# Fitting an antibody to a DUF1934 domain

A site that mixes aromatic and aliphatic side chains with charged and polar ones poses a chemical problem: a binder must cover nonpolar surface without leaving polar groups cut off from water and unpaired. Here an antibody Fv faced such a site on the strands and loops of a DUF1934 domain-containing protein from a Halanaerobiaceae bacterium. Nothing was measured, and all structures and outcomes came from computational prediction.

Target sequence, possibly one domain of the protein: MKRKIALSIRNEQDFGQDNTDLLEYKTVAFLYKKNEQYYILYPDENYNGARTYIKIQPEEESIIIYRYEPELQQSFRSGRTTTGRLETPYGIFNLEIDTRSLEIDLDKGELVLRYRLYLEGKYICLNYLKISWDIL

Starting Fv: VH: QVQLVQSGAEVKKPGASVKVSCKASGYNFTSSAIHWVRQAPGQGLEWIGEFKPFSDKANYNEKFKSKATMTVDTSTNTAYMELSSLRSEDTAVYYCASLSLFSASGGLEYWGQGTLVTVSS VL: DIQMTQSPSSLSASVGDRVTITCSASSSIKYLYWYQQKPGKAPKLLIYDASSLQSGVPSRFSGSGSGTDYTFTISSLQPEDIATYYCQQRKNGPSTFGQGTKVEIK

Folding the sequences together gives this model.
Amino acid sequence: MKRKIALSIRNEQDFGQDNTDLLEYKTVAFLYKKNEQYYILYPDENYNGARTYIKIQPEEESIIIYRYEPELQQSFRSGRTTTGRLETPYGIFNLEIDTRSLEIDLDKGELVLRYRLYLEGKYICLNYLKISWDIL
Amino acid sequence: QVQLVQSGAEVKKPGASVKVSCKASGYNFTSSAIHWVRQAPGQGLEWIGEFKPFSDKANYNEKFKSKATMTVDTSTNTAYMELSSLRSEDTAVYYCASLSLFSASGGLEYWGQGTLVTVSS
Amino acid sequence: DIQMTQSPSSLSASVGDRVTITCSASSSIKYLYWYQQKPGKAPKLLIYDASSLQSGVPSRFSGSGSGTDYTFTISSLQPEDIATYYCQQRKNGPSTFGQGTKVEIK
């Protein structure tokens, strides 16, 4: 059961000392449910339409974001630190994600996350990530 | 807001050295690729070298290997390039440039304003 | 060492014209970028991964190509597009810029 959605992704990165950056992306995507889990599938036009999914596990309070090529793997679990991967033109780097808060509202079509990001063990920034969608 | 701010113009005599600085704000050099590029008057862009992310050693264009020494101070978020044994053909604008690993591009998204180094007798 | 050759070295065109610049590599490359440099300014990234448009760059700019042959196009030249344009390659070794293409209005 797939539904066509208008997907919006907004991430505010806080590097401290009033240093912030805002990343925004909007696209058409598909939402479906399988075995009490939800999937948002979309092409990432910033990466030549790379296949990307967001897996939402409401009961586990868990979200996974995965892009196939170049590879991005981000795992979020409420109150946990998880690991991931980032493929770049400079190599593949290990991520650590300390999820400070994670709010899932499937009726609104909204995910709100606050997490600390580490690359190769080094603290980078605090992220305020909002993913939202409207059924089309 | 990412900014790269370079040190001011320099006038040097042949045989001297110069050290150009590049201070970043709005992101962290540790997770960034940092490049130096020069442009002689009326000429094109010429790549000098880079620091790869999480590296403590620079990777140089062979042409500049004995001319340039690049360093990074992550505690002050500042990159440096020292040019030694200056000659008149080293007269150029020197740019620092970088990219965040989190952007899609992999290209040089952020550029300093450039530092003119003039070598004259 | 990979050489990047741009063609033409300069061109003059009218407002509204389609402008095409080519960039050829001496051997196969992995990443190709296009930059715009206006007089007295630092270069600005326009296109990455041969064809992807950097955020905030007008849609009249485009790129294409693979392997050794790459093309940059301005679909309708505007007065503010007067600049020198550079390609840049990256693989595993040192990065290389093309020699530049100066674009002027007739």

Residues were numbered sequentially along each chain, not by an antibody scheme. Each variant was made from the best design so far, called the parent, and compared with it.

## The CDR-H3 loop

The first variant combined heavy-chain L101K + light-chain R90M. The leucine had rested against target T88, Y90 and F93, while the arginine had touched target P89 and Y90 and hydrogen-bonded to the P89 backbone. The variant ranked far worse. The model could not place it reliably, so its new contacts were unknown. Burying a charge or removing the hydrogen bond could each have been costly, but the pair did not separate them.

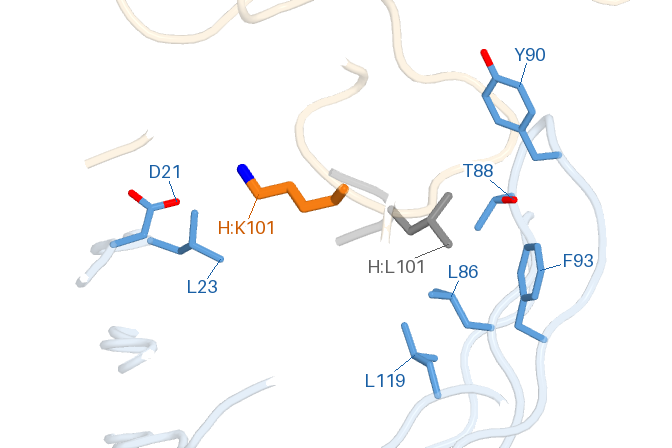
Heavy-chain L101K is overlaid on the parent's pose near target T88, Y90 and F93, with the old side chain gray, the new one orange and target residues blue. Here and below, any dashes link polar atoms that lie close in one sampled model; the text follows the consensus of the predictions, so the two can differ.

Heavy-chain S103V replaced a serine that only grazed target Y47. Predicted affinity fell sharply, and no dependable binding geometry emerged. So marginal a contact did not explain the loss, although a β-branched valine might have altered the shape of the loop.

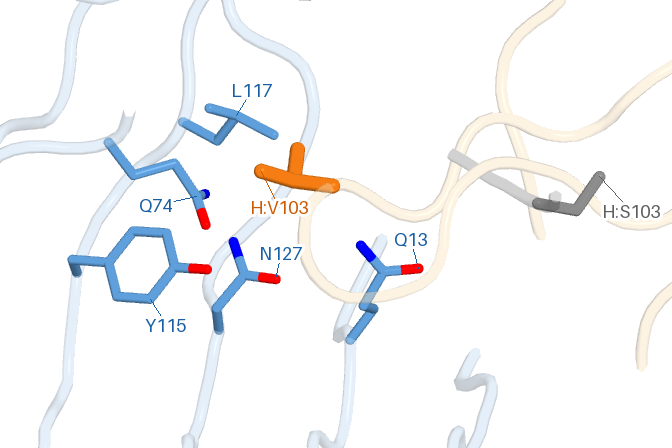
Heavy-chain S103V is overlaid on the parent's pose, with target Q74, Y115 and L117.

Heavy-chain L101W put a large aromatic in place of the leucine beside target T88, Y90 and F93. The result was a large predicted loss, again without a trustworthy placement. Hydrophobic character alone was apparently insufficient, perhaps because the indole needed too much room.

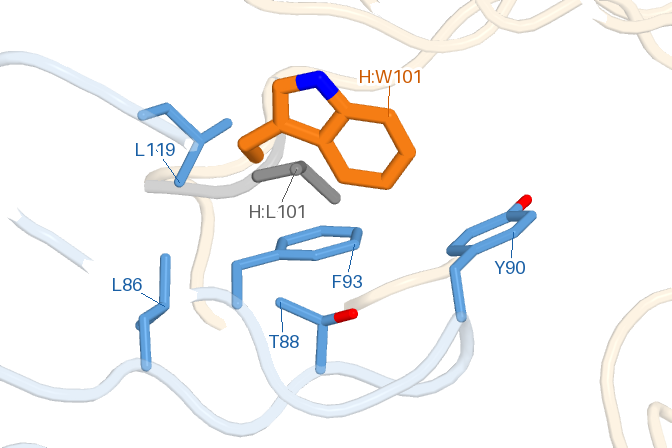
Heavy-chain L101W is shown with target T88, Y90 and F93.

Heavy-chain L101R exchanged the same leucine for a long, flexible cation. This variant ranked far worse too, and its position on the target remained uncertain. Together, the substitutions suggested that this spot suited a nonpolar side chain of moderate size. The starting design was still the parent.

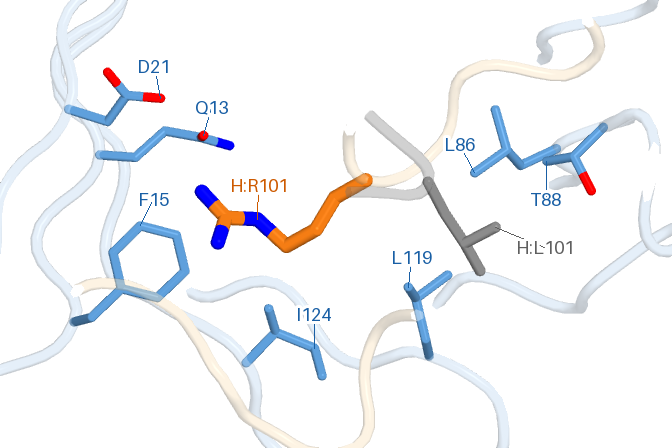
Heavy-chain L101R is overlaid on the parent's pose near target L86, T88 and L119.

## CDR-H1 and the surrounding loops

Heavy-chain N28S + light-chain S52R changed two peripheral residues: the asparagine had brushed target F15, and the serine had scarcely reached target N48. The modelled interaction got stronger, and both mutations were carried forward. Heavy-chain S28 now lay against F15, and light-chain R52 against N48. A shorter side chain may have settled closer at one edge while a longer one spanned a gap at the other, but this variant alone could not divide the credit.

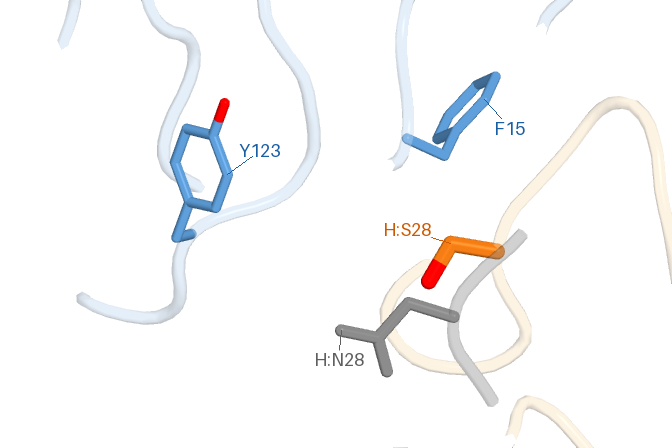
Heavy-chain N28S is shown with target F15 and Y123.

In heavy-chain K52R + A104S, the original lysine had made only glancing contact with target Y90, and the alanine had sat against target Y47. Predicted affinity fell. Yet R52 packed against Y90 and hydrogen-bonded to its backbone, S104 kept the Y47 contact and bonded to the target N46 backbone, and heavy-chain F102 reached target I124. The added contacts did not account for the result. Polar groups must shed water to pair at an interface, and these may not have repaid that cost.

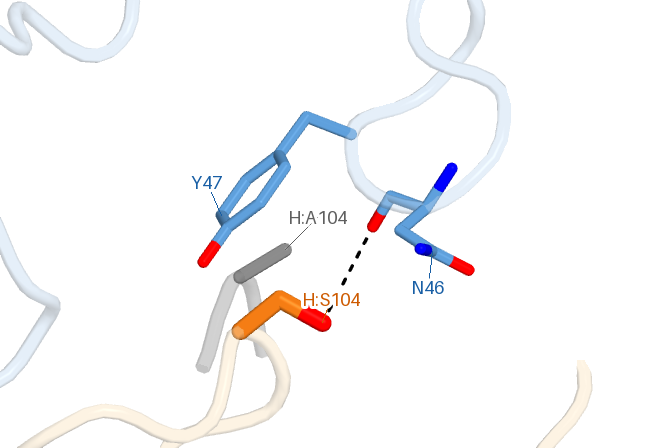
Heavy-chain A104S is shown with target N46 and Y47.

Heavy-chain S31A removed the hydroxyl from a serine that rested on target I124. This brought a predicted gain, and the variant became the parent. Alanine kept the I124 contact, and elsewhere light-chain Y48 formed a hydrogen bond to target N48. A methyl group was probably a better neighbour for isoleucine, whose side chain offers a hydroxyl no partner.

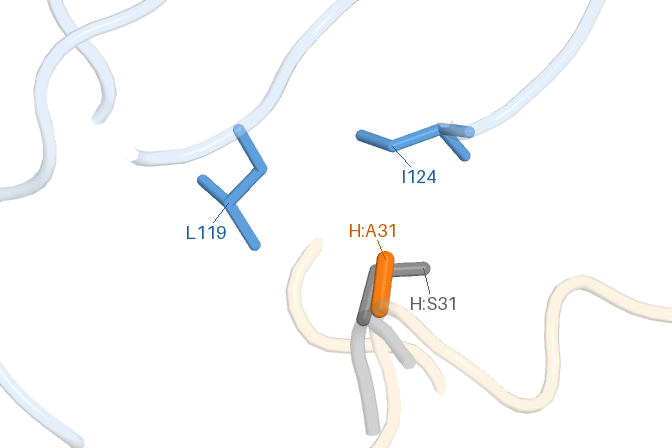
Heavy-chain S31A is shown with target L119 and I124.

Heavy-chain S28F + L99Y introduced rings where serine had met target F15 and leucine had met target Y90. The modelled interaction got much weaker. Both new side chains kept those partners, and the heavy-chain P53 backbone gained a hydrogen bond to target K122. However, heavy-chain L101 lost contact with target Y90, as did heavy-chain F102 with target L95. The added bulk may have displaced CDR-H3, though neither mutation could be blamed individually.

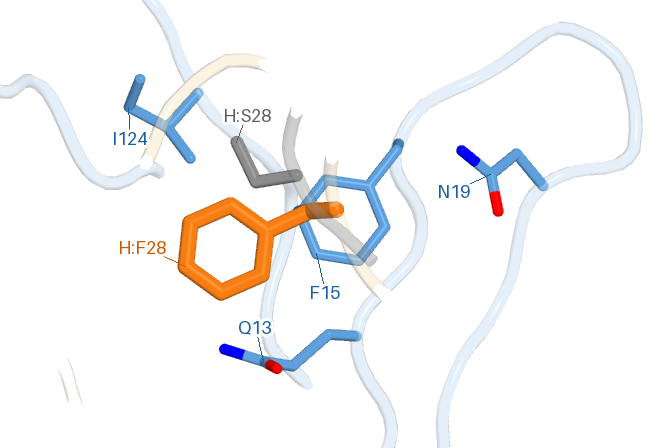
Heavy-chain S28F is shown with target F15, N19 and I124.

Heavy-chain A104W greatly enlarged the small residue lying against target Y47. Predicted affinity dropped steeply. The tryptophan touched both Y47 and target P70, but the hydrogen bond from light-chain Y48 to target N48 disappeared. The indole may have acted as a wedge, adding local contact while disturbing the fit of the light chain.

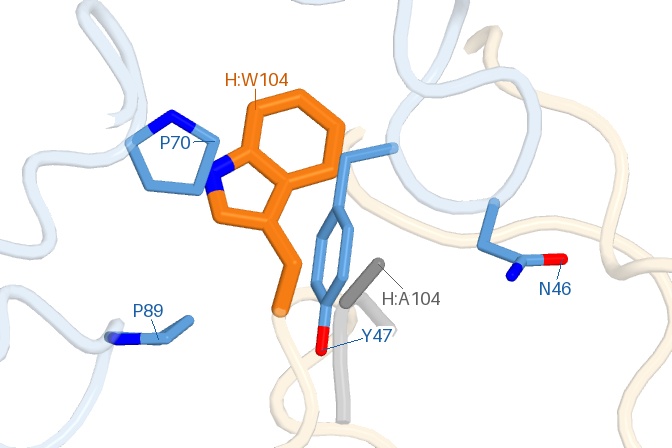
Heavy-chain A104W is shown with target N46, Y47, P70 and P89.

## Around target Y90 and F15

Heavy-chain K52L replaced the lysine that skimmed target Y90 with a branched hydrocarbon. The variant ranked better and became the parent. Leucine packed against Y90, plausibly covering the ring without bringing a charge into the interface. Heavy-chain L101 also gained contact with target T88, and heavy-chain N77 hydrogen-bonded to target Q17. The heavy-chain F102 backbone switched its hydrogen bond from target Y47 to R67, while light-chain R52 left target N48. Some of the gain may therefore have come from a wider adjustment of the fit.

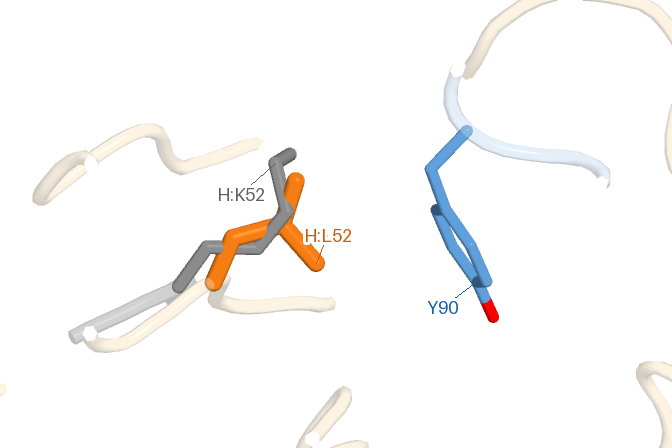
Heavy-chain K52L is shown with target Y90.

Heavy-chain Y27P altered a residue whose backbone had hydrogen-bonded to target N19. Predicted affinity was essentially unchanged, and the parent was kept. Proline lay against target F15 and D21 instead, heavy-chain T30 reached target I124, and the heavy-chain F102 backbone regained its bond to target Y47. Meanwhile, heavy-chain S75 and N77 lost their bonds to target Q17, and heavy-chain L101 left target T88. These changes seemed to cancel.

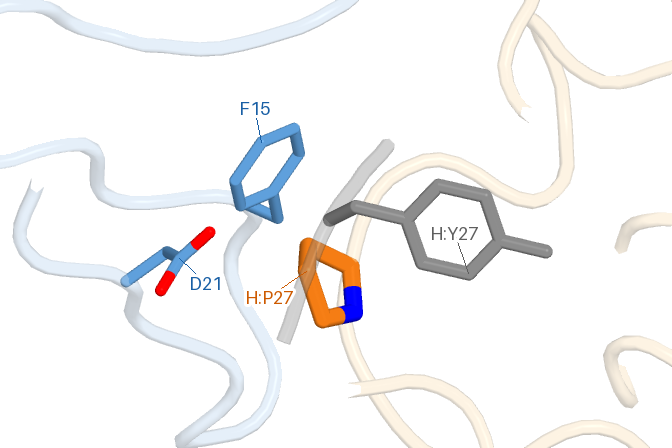
Heavy-chain Y27P is shown with target F15 and D21.

Heavy-chain E50D + S103D shortened a glutamate that lay against target Y90 and put a charge in place of a serine at the fringe of target Y47, R67 and P70. A predicted loss followed. D50 hardly reached Y90, and D103 remained as loosely engaged as the serine. Heavy-chain T30 and A104 picked up target I124 and P70, respectively, but heavy-chain F102 lost I124 and light-chain R90 lost its bond to the target P89 backbone. A looser hold on the Y90 loop and a poorly paired new charge were both possible causes.

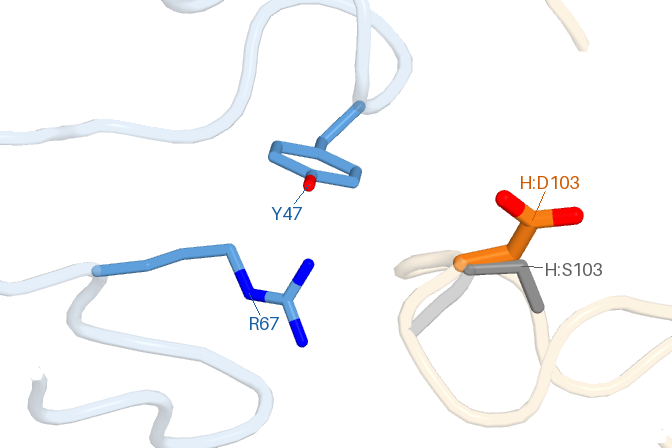
Heavy-chain S103D is shown with target Y47 and R67.

Heavy-chain L99F substituted a ring for the leucine touching target Y90. It ranked about level with the parent and was not carried forward. Phenylalanine contacted target P89 as well as Y90, and heavy-chain E50 gained a hydrogen bond to Y90. The position evidently had room for a ring but drew no net benefit from it. The earlier loss with heavy-chain S28F + L99Y might thus have come from the tyrosine hydroxyl, from F28 or from the combination.

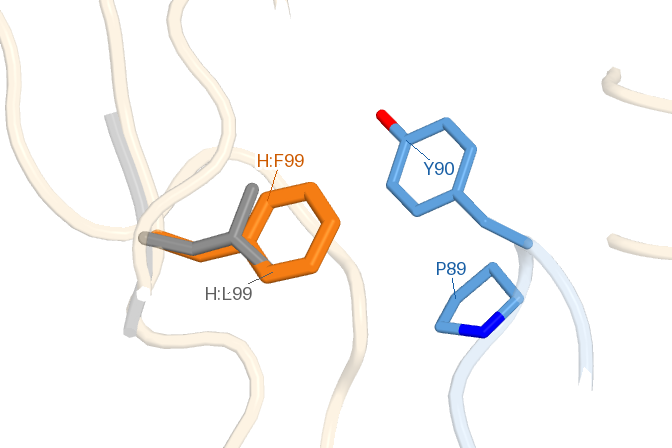
Heavy-chain L99F is shown with target P89 and Y90.

## The surface around target I124

Heavy-chain S28N restored the starting asparagine where serine had been resting on target F15. The modelled interaction weakened, so serine stayed. Asparagine touched F15 and target I124 and hydrogen-bonded to the I124 backbone, and heavy-chain T30 also reached I124. However, heavy-chain N77 lost target Q17, heavy-chain L101 lost target T88, and the heavy-chain F102 backbone bond moved from target R67 back to Y47. The local hydrogen bond may have come at the expense of the broader fit. This reversal isolated position 28 and supported a benefit from serine, at least in this parent.

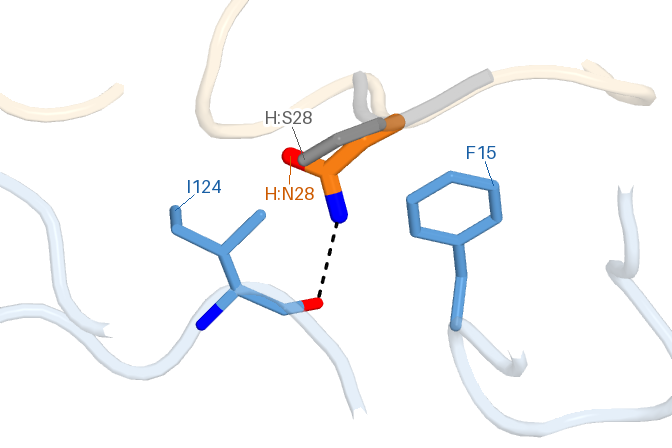
Heavy-chain S28N is shown with target F15 and I124.

Heavy-chain F102L changed a residue that nestled among target Y47, L72, L86, L95, L117 and I124, with its backbone bonded to target R67. The variant ranked far worse. Leucine retained only L117, heavy-chain L101 lost target T88, and heavy-chain S75 lost its bond to target Q17. Heavy-chain T30 gained target I124, and light-chain D49 was no longer close to the like-charged target E69, but these changes did not compensate. Leucine was probably too small to fill the hydrophobic space that the ring had spanned.

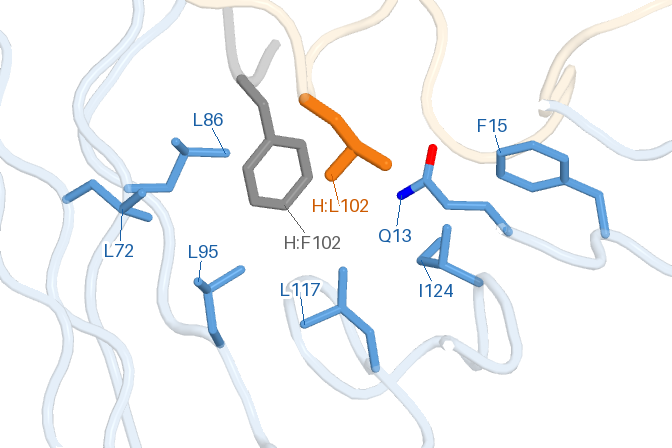
Heavy-chain F102L is shown with target L72, L86, L95, L117 and I124.

## The whole interface

The best design carried heavy-chain N28S + S31A + K52L and light-chain S52R. It ranked far better than the starting Fv, and its interface was predicted with confidence.

Final Fv: VH: QVQLVQSGAEVKKPGASVKVSCKASGYSFTASAIHWVRQAPGQGLEWIGEFLPFSDKANYNEKFKSKATMTVDTSTNTAYMELSSLRSEDTAVYYCASLSLFSASGGLEYWGQGTLVTVSS VL: DIQMTQSPSSLSASVGDRVTITCSASSSIKYLYWYQQKPGKAPKLLIYDASRLQSGVPSRFSGSGSGTDYTFTISSLQPEDIATYYCQQRKNGPSTFGQGTKVEIK

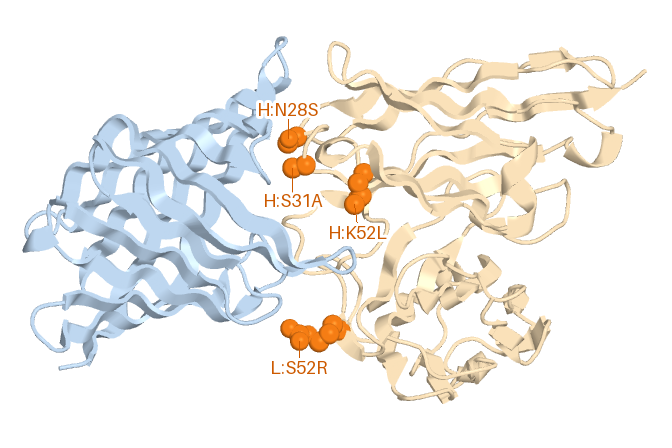
The final complex is shown with the target pale blue, the binder pale orange and the side chains that differ from the start as orange spheres.

The predictions favored a nonpolar core built on CDR-H3: phenylalanine at heavy-chain 102 for the target's leucine-rich patch, and leucine at heavy-chain 101 against target T88 and Y90. Around Y90, they preferred leucine to lysine at heavy-chain 52 and accepted leucine or phenylalanine at heavy-chain 99. Hydrogen bonds from heavy-chain H35 to Y90 and from light-chain R90 to the target P89 backbone completed that modelled grip.

At the edges, the predictions favored small side chains: serine at heavy-chain 28 beside target F15, alanines at heavy-chain 31 and 104 against target I124 and Y47, and the original serine at heavy-chain 103. They argued against positive charge or great bulk at heavy-chain 101, a smaller aliphatic at 102, valine at 103 and tryptophan at 104. Throughout, they rewarded the fit of the whole interface more consistently than an extra local contact or hydrogen bond.